# Side-chain substitutions in a minibinder against a YtkA-like domain

The starting design is a helical minibinder of 64 residues that sits mostly against the loops of its target, a YtkA-like domain-containing protein from Bacteriovoracales.

Target: MKLLSLTLLFLLFTSCGDSPFSGGLKELVSGVDNISNEIRFDTEALTILRQWNKGPIVYDSSTLTITFKDSANNLKDPAGEFSAYIWMPDMGHGSYPITVTRIATGVYQLTDIYFTMGGLWDFHLQLKDNGNLYDSISWPLTL

Starting design: NREKEAREDFEKNMKIFVKMIKKYYGKDEFTEEEVREFYFLIFNKELYEDYFDLHLELYKEEMQ

The two are predicted to dock like this:
């Protein structure tokens, strides 16, 4: 009875190398490679991979997955607080607060992304240490 | 026509505004000052102050 329980536990641990979590992360990371331009947080040497799960779309929520990888191609969390916002430079306004959720090491889901009108938007990612901005990157989107 | 499309766009944005103000404050009803405060989190006050009265009017219609 105890030997059978240990065997079942061993089988669970031996399958963790290809666990649904690992397999989901591999597939998620592959999907992010569909975005043509690679961007980085230079201060931490983190490559930023971007994958739209929904959108980008006007007048509805969009969802974006952000994946961070270090120089060794390993998933890695930034050291600081990660946040995002969007801005229409020609209109002088932004949008609602974006919800950032860490779903795994180095993998963040951005939700509540609302493009409130068509046109040119800048998508901004930020790193802060105790509220002090120390890195940022942005890219344009036209909707 | 263009007026109908613009009205529909404003209505979509107002529904989002109501959803997001509820999330931001964690409640379902708001004073005019709370609506103003939340509006100017998104819109630059110097550029958009003159549009707030219209926004508030449309907000009140949506909440009916």
């Amino acid at each position: 009875m105890k030997l059978l329980s240990l065997t079942l536990l061993f089988l669970l641990f031996t399958s963790c190398g290809d666990s649904p979590f690992s397999g989901g992360l591999k597939e998620l990371v592959s999907g992010v490679d569909n975005i043509s331009n690679e961007i980085r947080f230079d201060t931490e040497a983190l490559t930023i991979l971007r994958q739209w799960n929904k959108g980008p779309i006007v007048y509805d929520s969009s969802t974006l997955t952000i994946t961070f990888k270090d120089s060794a191609n390993n998933l890695k969390d930034p050291a600081g607080e990660f946040s995002a916002y969007i801005w229409m430079p020609d209109m002088g306004h932004g949008s609602y607060p974006i919800t950032v959720t860490r779903i795994a090491t180095g993998v963040y889901q951005l939700t509540d992304i609302y493009f409130t009108m068509g046109g040119l938007w800048d998508f901004h990612l930020q790193l802060k240490d105790n509220g002090n901005l120390y890195d940022s990157i942005s890219w344009p989107l036209t909707l | 026509n263009r007026e109908k499309e613009a009205r529909e766009d404003f209505e979509k944005n107002m529904k989002i505004f109501v959803k997001m103000i509820k999330k931001y404050y964690g409640k379902d009803e708001f004073t005019e000052e709370e609506v103003r405060e939340f509006y100017f989190l998104i819109f630059n006050k110097e550029l958009y102050e003159d549009y707030f009265d219209l926004h508030l009017e449309l907000y009140k219609e949506e909440m009916q």

Helix 1 runs past the target's Tyr59, Tyr96 and Tyr114, with polar anchors at binder Asn13 and Lys23. Helix 2 meets the target's Gly94 to Tyr96, while the following loop and helix 3 rest on target His93.

All structures and effects here are computed predictions, with nothing measured in a lab. Each round alters the parent sequence, meaning the best design so far.

## Round 1: Ile16Arg/Phe43Tyr

Ile16 in helix 1 lies against target Tyr59, Tyr96 and Tyr114, and loop residue Phe43 against target His93. The pair is predicted to impair binding severely. Arg16 forms a salt bridge with target Asp60 but leaves Tyr59, and Tyr43 only grazes the histidine. Charge may suit the aromatic patch poorly, though neither substitution is tested alone.

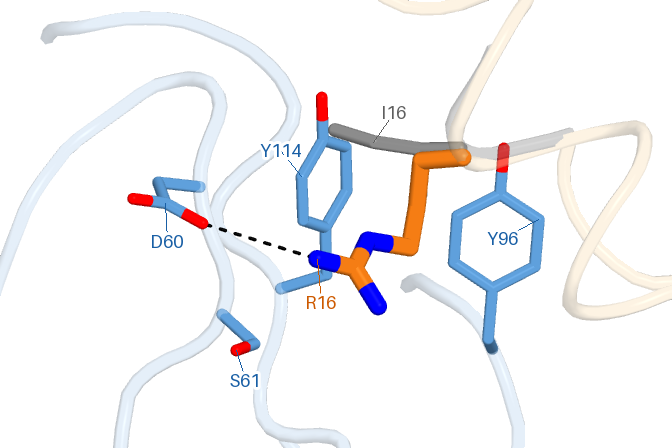
Ile16Arg (old side chain gray, new orange) with target Asp60, Ser61, Tyr96 and Tyr114 (blue). The close-ups each come from a single predicted structure, whose polar contacts are dashed; the discussion ignores those that don't recur across predictions.

## Round 2: Lys23Thr

Lys23, on helix 1, makes a hydrogen bond to target Thr99 and a salt bridge to Asp112. Threonine brings a large predicted loss. The binder can no longer be placed reliably, perhaps because a short, neutral side chain cannot replace those links.

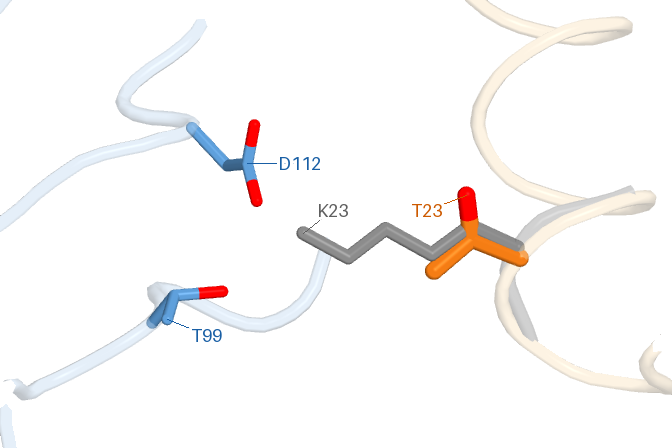
Lys23Thr laid onto the parent's pose, near target Thr99 and Asp112.

## Round 3: Lys23Arg

The lysine linking target Thr99 and Asp112 now becomes arginine. This is expected to hurt. The salt bridge survives in a shifted pose but the hydrogen bond goes, suggesting that shape matters alongside charge.

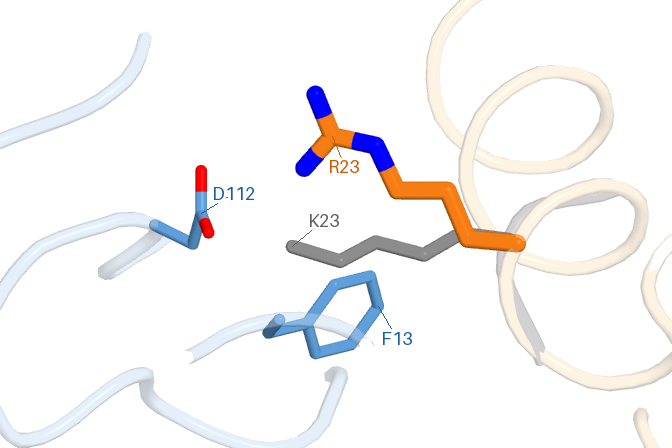
Lys23Arg with target Phe13 and Asp112.

## Round 4: Tyr48His

Tyr48 in helix 3 hydrogen-bonds to the backbone of target Met91 and leans on His93. Histidine is computed to be highly unfavorable. It finds no stable contact, and binder Ile42 loses its backbone bond to target Gly94. The shorter side chain probably cannot span the gap.

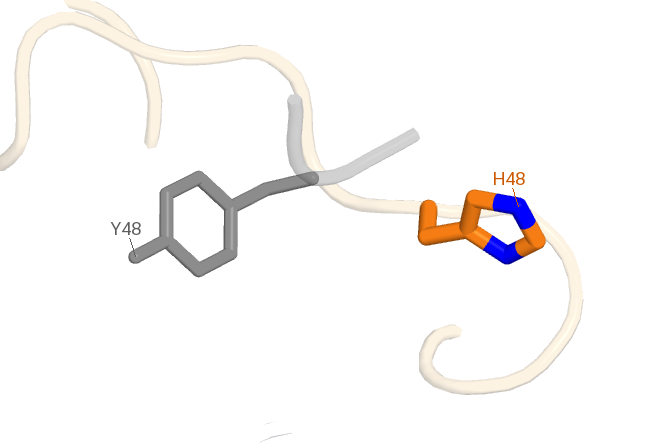
Tyr48His, with no target residue close enough to draw.

## Round 5: Lys23Met

Methionine replaces the lysine that engages target Thr99 and Asp112. The change is predicted to be strongly deleterious, and no dependable pose emerges. Since methionine roughly matches lysine in length, the charged amine is the likely missing ingredient.

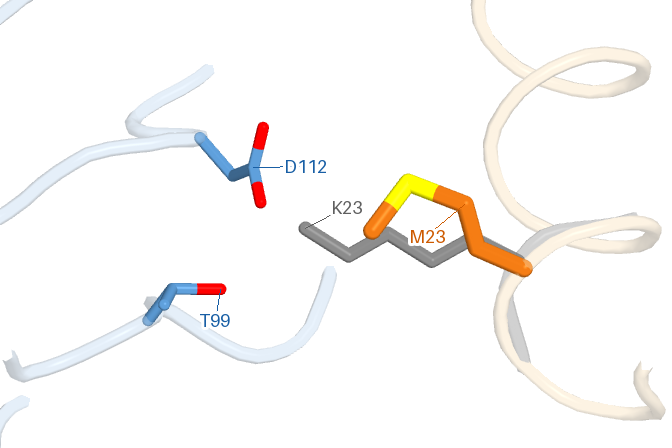
Lys23Met laid onto the parent's pose, beside target Thr99 and Asp112.

## Round 6: Asn13Trp/Phe43Asn

Asn13 in helix 1 touches target Tyr59 and bonds to the Thr116 backbone, while Phe43 meets target His93. The result is a predicted loss. Trp13 lies on the threonine without that bond, Asn43 hardly reaches the histidine, and binder Ile16 and Phe17 stop packing against target Tyr96. Either substitution could be responsible.

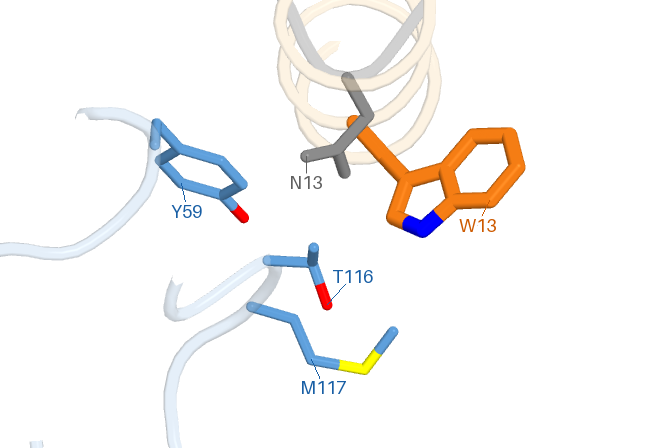
Asn13Trp with target Tyr59, Thr116 and Met117.

## Round 7: Met20Arg

Met20, in helix 1, nestles among target Tyr96, Asp112 and Tyr114. Arginine is expected to hurt badly. It bonds to the backbone of target Pro97, but binder Lys23 loses its bond to target Thr99. A second long cation may disturb that neighboring anchor.

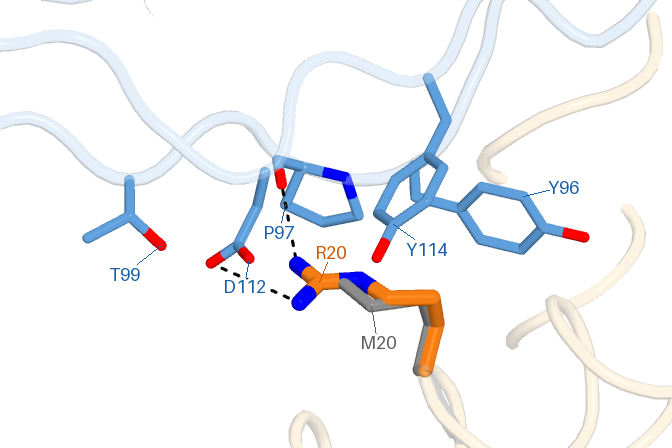
Met20Arg with target Tyr96, Pro97, Thr99, Asp112 and Tyr114.

## Round 8: Asp9Trp

Asp9 in helix 1 touches and hydrogen-bonds to target Tyr59. Tryptophan is predicted to impair binding sharply. It settles on target Phe21 and Met117, while binder Asn13 and Phe17 lose packing. Accommodating the double ring seems to displace the helix.

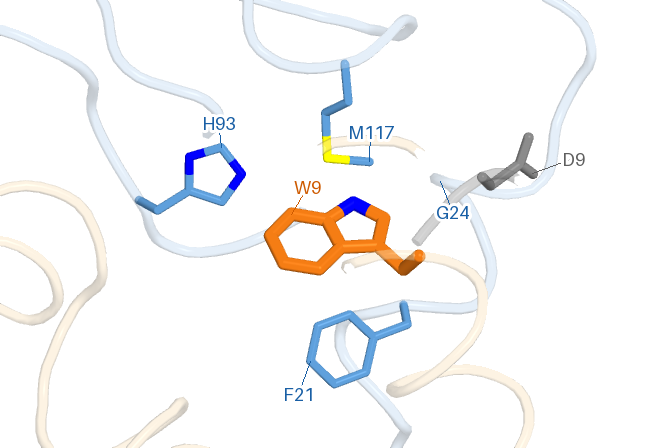
Asp9Trp with target Phe21, Gly24, His93 and Met117.

## Round 9: Lys19Arg

From helix 1, Lys19 donates a hydrogen bond to target Tyr114. Arginine is computed to be unfavorable. The pose shifts but the bond persists, so the contacts do not explain the loss.

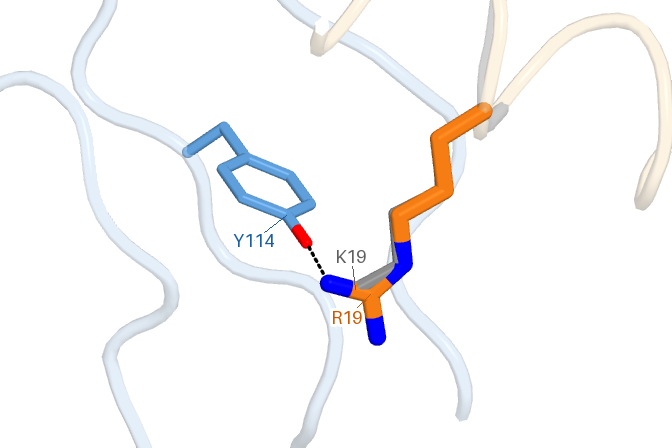
Lys19Arg with target Tyr114.

## Round 10: Tyr48Ser

Serine replaces the tyrosine that reaches target Met91 and His93. This is predicted to be deleterious. The binder adopts a different pose in which Ser48 has no lasting partner. A hydroxyl apparently needs the ring to carry it to the target.

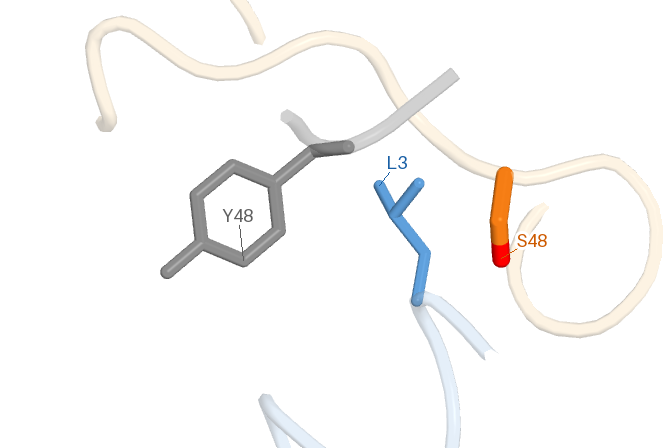
Tyr48Ser with target Leu3.

## Round 11: Met20Ala

Met20, in contact with target Tyr96, Asp112 and Tyr114, becomes alanine. The substitution is predicted to be neutral. Ala20 keeps only Tyr96, while binder Asp9 picks up target Met117 and binder Phe38 gains target Pro97. These additions may offset the lost contacts.

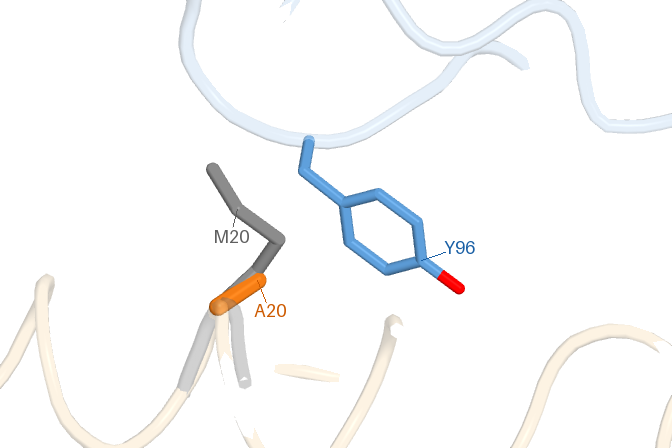
Met20Ala with target Tyr96.

## Round 12: Asp9Glu/Phe38Tyr

Asp9 bonds to target Tyr59, and Phe38 in helix 2 rests on target Tyr96. Together the substitutions give a large predicted loss. Both keep their partners, yet binder Ile42 and Tyr48 lose their bonds to the target backbone. Even conservative changes can apparently unseat other parts of the interface.

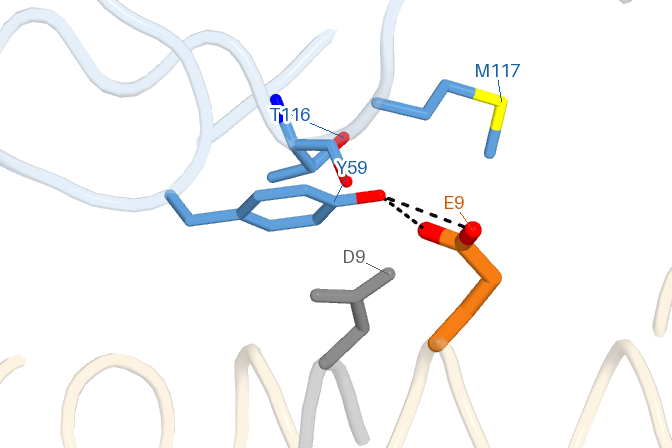
Asp9Glu with target Tyr59, Thr116 and Met117.

## Round 13: Met20Gln

Glutamine takes methionine's place beside target Tyr96, Asp112 and Tyr114. It is predicted to improve binding and joins the parent sequence. Gln20 keeps both tyrosines, although binder Lys19 loses its bond to target Tyr114. A neutral amide may suit this partly polar site, but no new contact explains the gain.

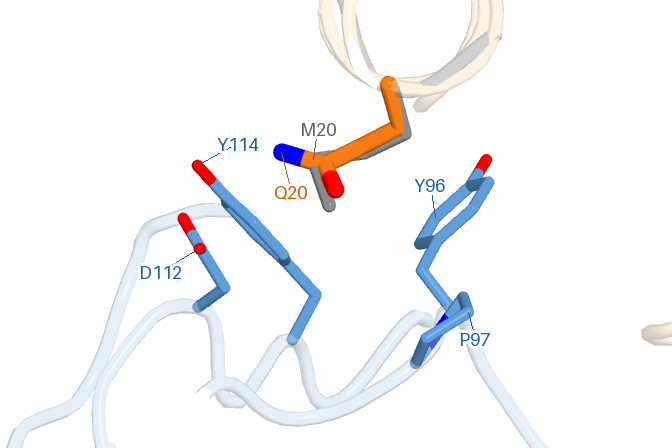
Met20Gln with target Tyr96, Pro97, Asp112 and Tyr114.

## Round 14: Asp9Phe/Asn13Ser

In the new parent sequence, Asp9 touches target Met117, and Asn13 still engages target Tyr59 and Thr116. The pair is computed to be very unfavorable. Phe9 covers target Thr116 and Met117, but Ser13 merely brushes target Tyr96. Losing asparagine's bond to the target backbone is a plausible cause.

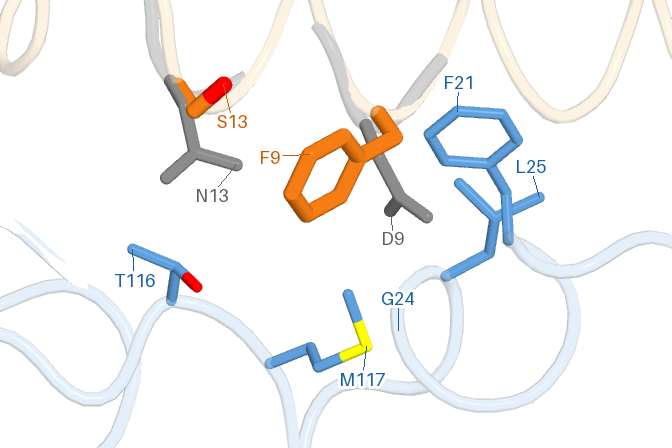
Asp9Phe/Asn13Ser with target Phe21, Gly24, Leu25, Thr116 and Met117.

## Round 15: Asp9Tyr/Phe43Tyr

Asp9 lies by target Met117, and Phe43 by target His93. The two tyrosines are expected to help, and both are carried forward. Tyr9 rests on target Thr116 and Met117 and hydrogen-bonds to the threonine, while Tyr43 stays on the histidine. Combining packing with a polar bond may be the advantage, though neither substitution can be credited alone.

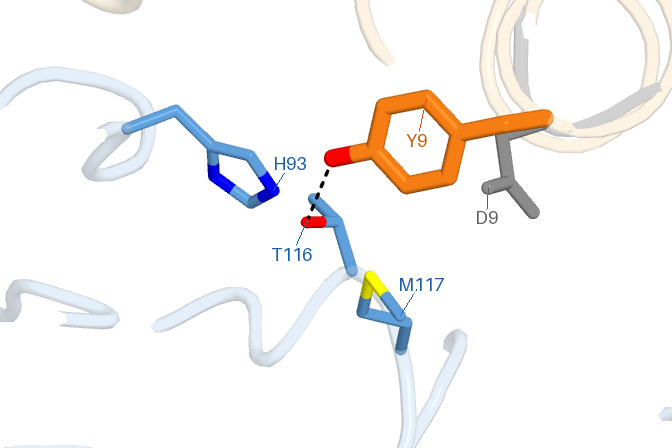
Asp9Tyr with target His93, Thr116 and Met117.

## Round 16: Ile42Tyr

Ile42 in helix 2 touches target Ser95 and Tyr96 and pairs backbone to backbone with Gly94. Tyrosine is predicted to be highly deleterious. It reaches target Pro97, but the backbone bond breaks and binder Tyr24 and Phe38 leave that proline. The ring probably crowds a close fit.

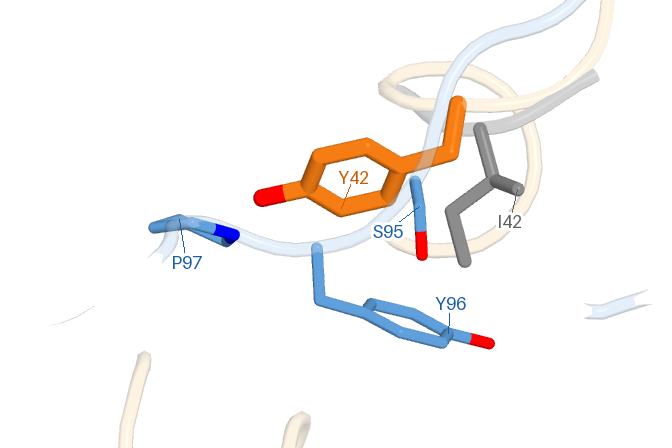
Ile42Tyr with target Ser95, Tyr96 and Pro97.

## Round 17: Tyr43Lys/Leu47Tyr

Tyr43 sits on target His93, while Leu47 in helix 3 skims target Met91 and Gly92. A large predicted loss follows. Lys43 keeps the histidine, and Tyr47 reaches target Cys16, Pro20 and Gly92, but contacts with target Tyr96 and Pro97 are lost elsewhere. The binder seems to trade central contacts for ones near the target's N-terminus.

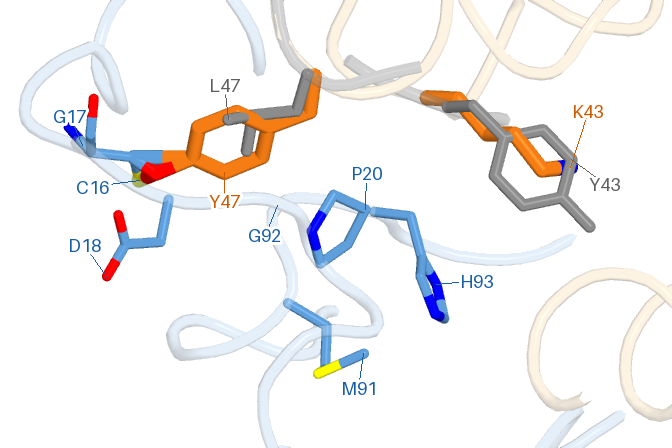
Tyr43Lys/Leu47Tyr with target residues including Cys16, Pro20, Gly92 and His93.

## Round 18: Lys19Met/Gln20Val

Lys19 now only grazes target Tyr114, and Gln20 lies against target Tyr96 and Tyr114. This pair is expected to hurt greatly. Both new side chains meet Tyr114, but binder Phe17 and Lys23 lose their hydrogen bonds to target Tyr96 and Thr99. Hydrophobic contact probably cannot make up for those bonds.

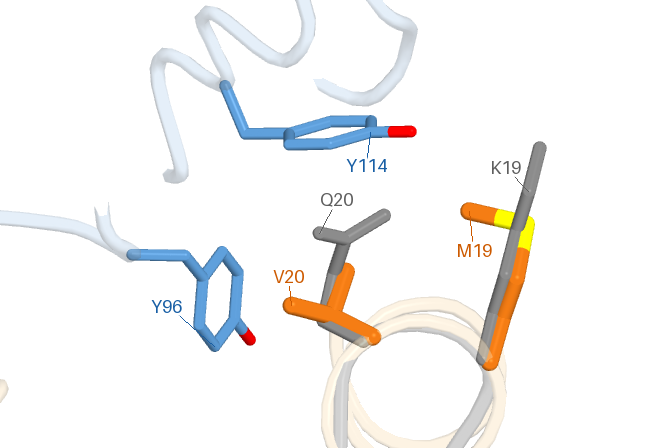
Lys19Met/Gln20Val with target Tyr96 and Tyr114.

## Round 19: Asn44Pro

Loop residue Asn44 shares a backbone hydrogen bond with target Gly92. Proline is predicted to be beneficial and is kept. It gives up that bond to nestle against target Trp87 and His93, and binder Leu47 settles on target Gly92. Its ring likely suits these aromatic neighbors and may also stiffen the loop.

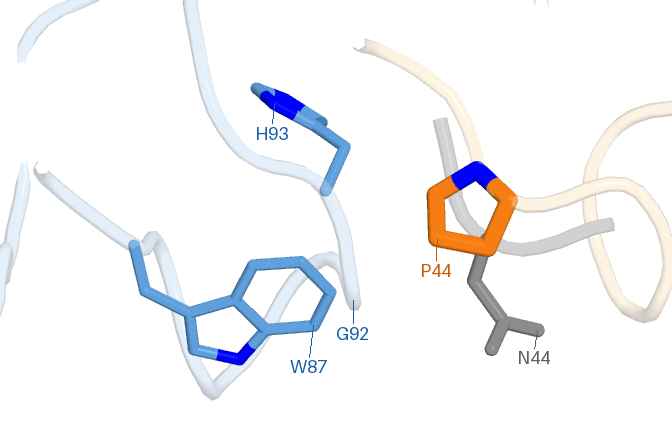
Asn44Pro with target Trp87, Gly92 and His93.

## The resulting design: Asp9Tyr/Met20Gln/Phe43Tyr/Asn44Pro

The best design is a large predicted gain over the start. Its interface is confidently modelled, and Gln20 now also hydrogen-bonds to target Asp112.

Final design: NREKEAREYFEKNMKIFVKQIKKYYGKDEFTEEEVREFYFLIYPKELYEDYFDLHLELYKEEMQ

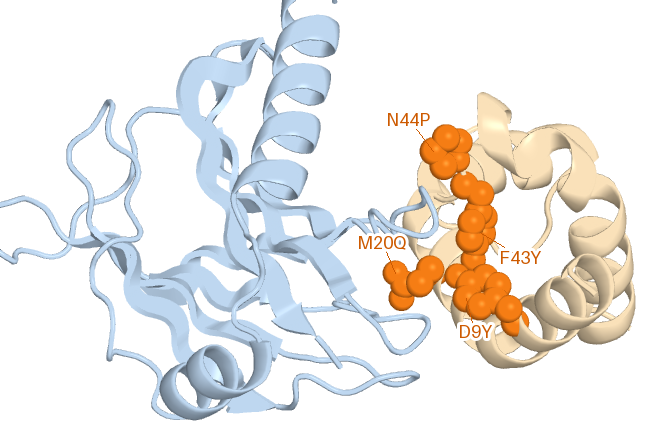
The final complex, with the target pale blue, the binder pale orange and substituted side chains as orange spheres.

## What this target wants from a binder

Along helix 1, the predictions favor hydrophobic Ile16 and Phe17 against the target's tyrosines, flanked by precise polar anchors. On one side, binder Tyr9 and Asn13 bond to target Thr116. On the other, a neutral amide at position 20 and lysine at 23 engage target Asp112, with the lysine also reaching Thr99.

Against the target loop from Met91 to Pro97, they favor isoleucine at binder position 42 with its backbone bond intact, aromatic rings at 38 and 43, proline at 44, and tyrosine's long reach at 48.

They disfavor replacing binder Lys23, shortening Tyr48, and placing arginine at 19 or 20, tryptophan at 9 or tyrosine at 42. New contacts are generally not expected to help when they pull the binder away from target Tyr96 and Pro97.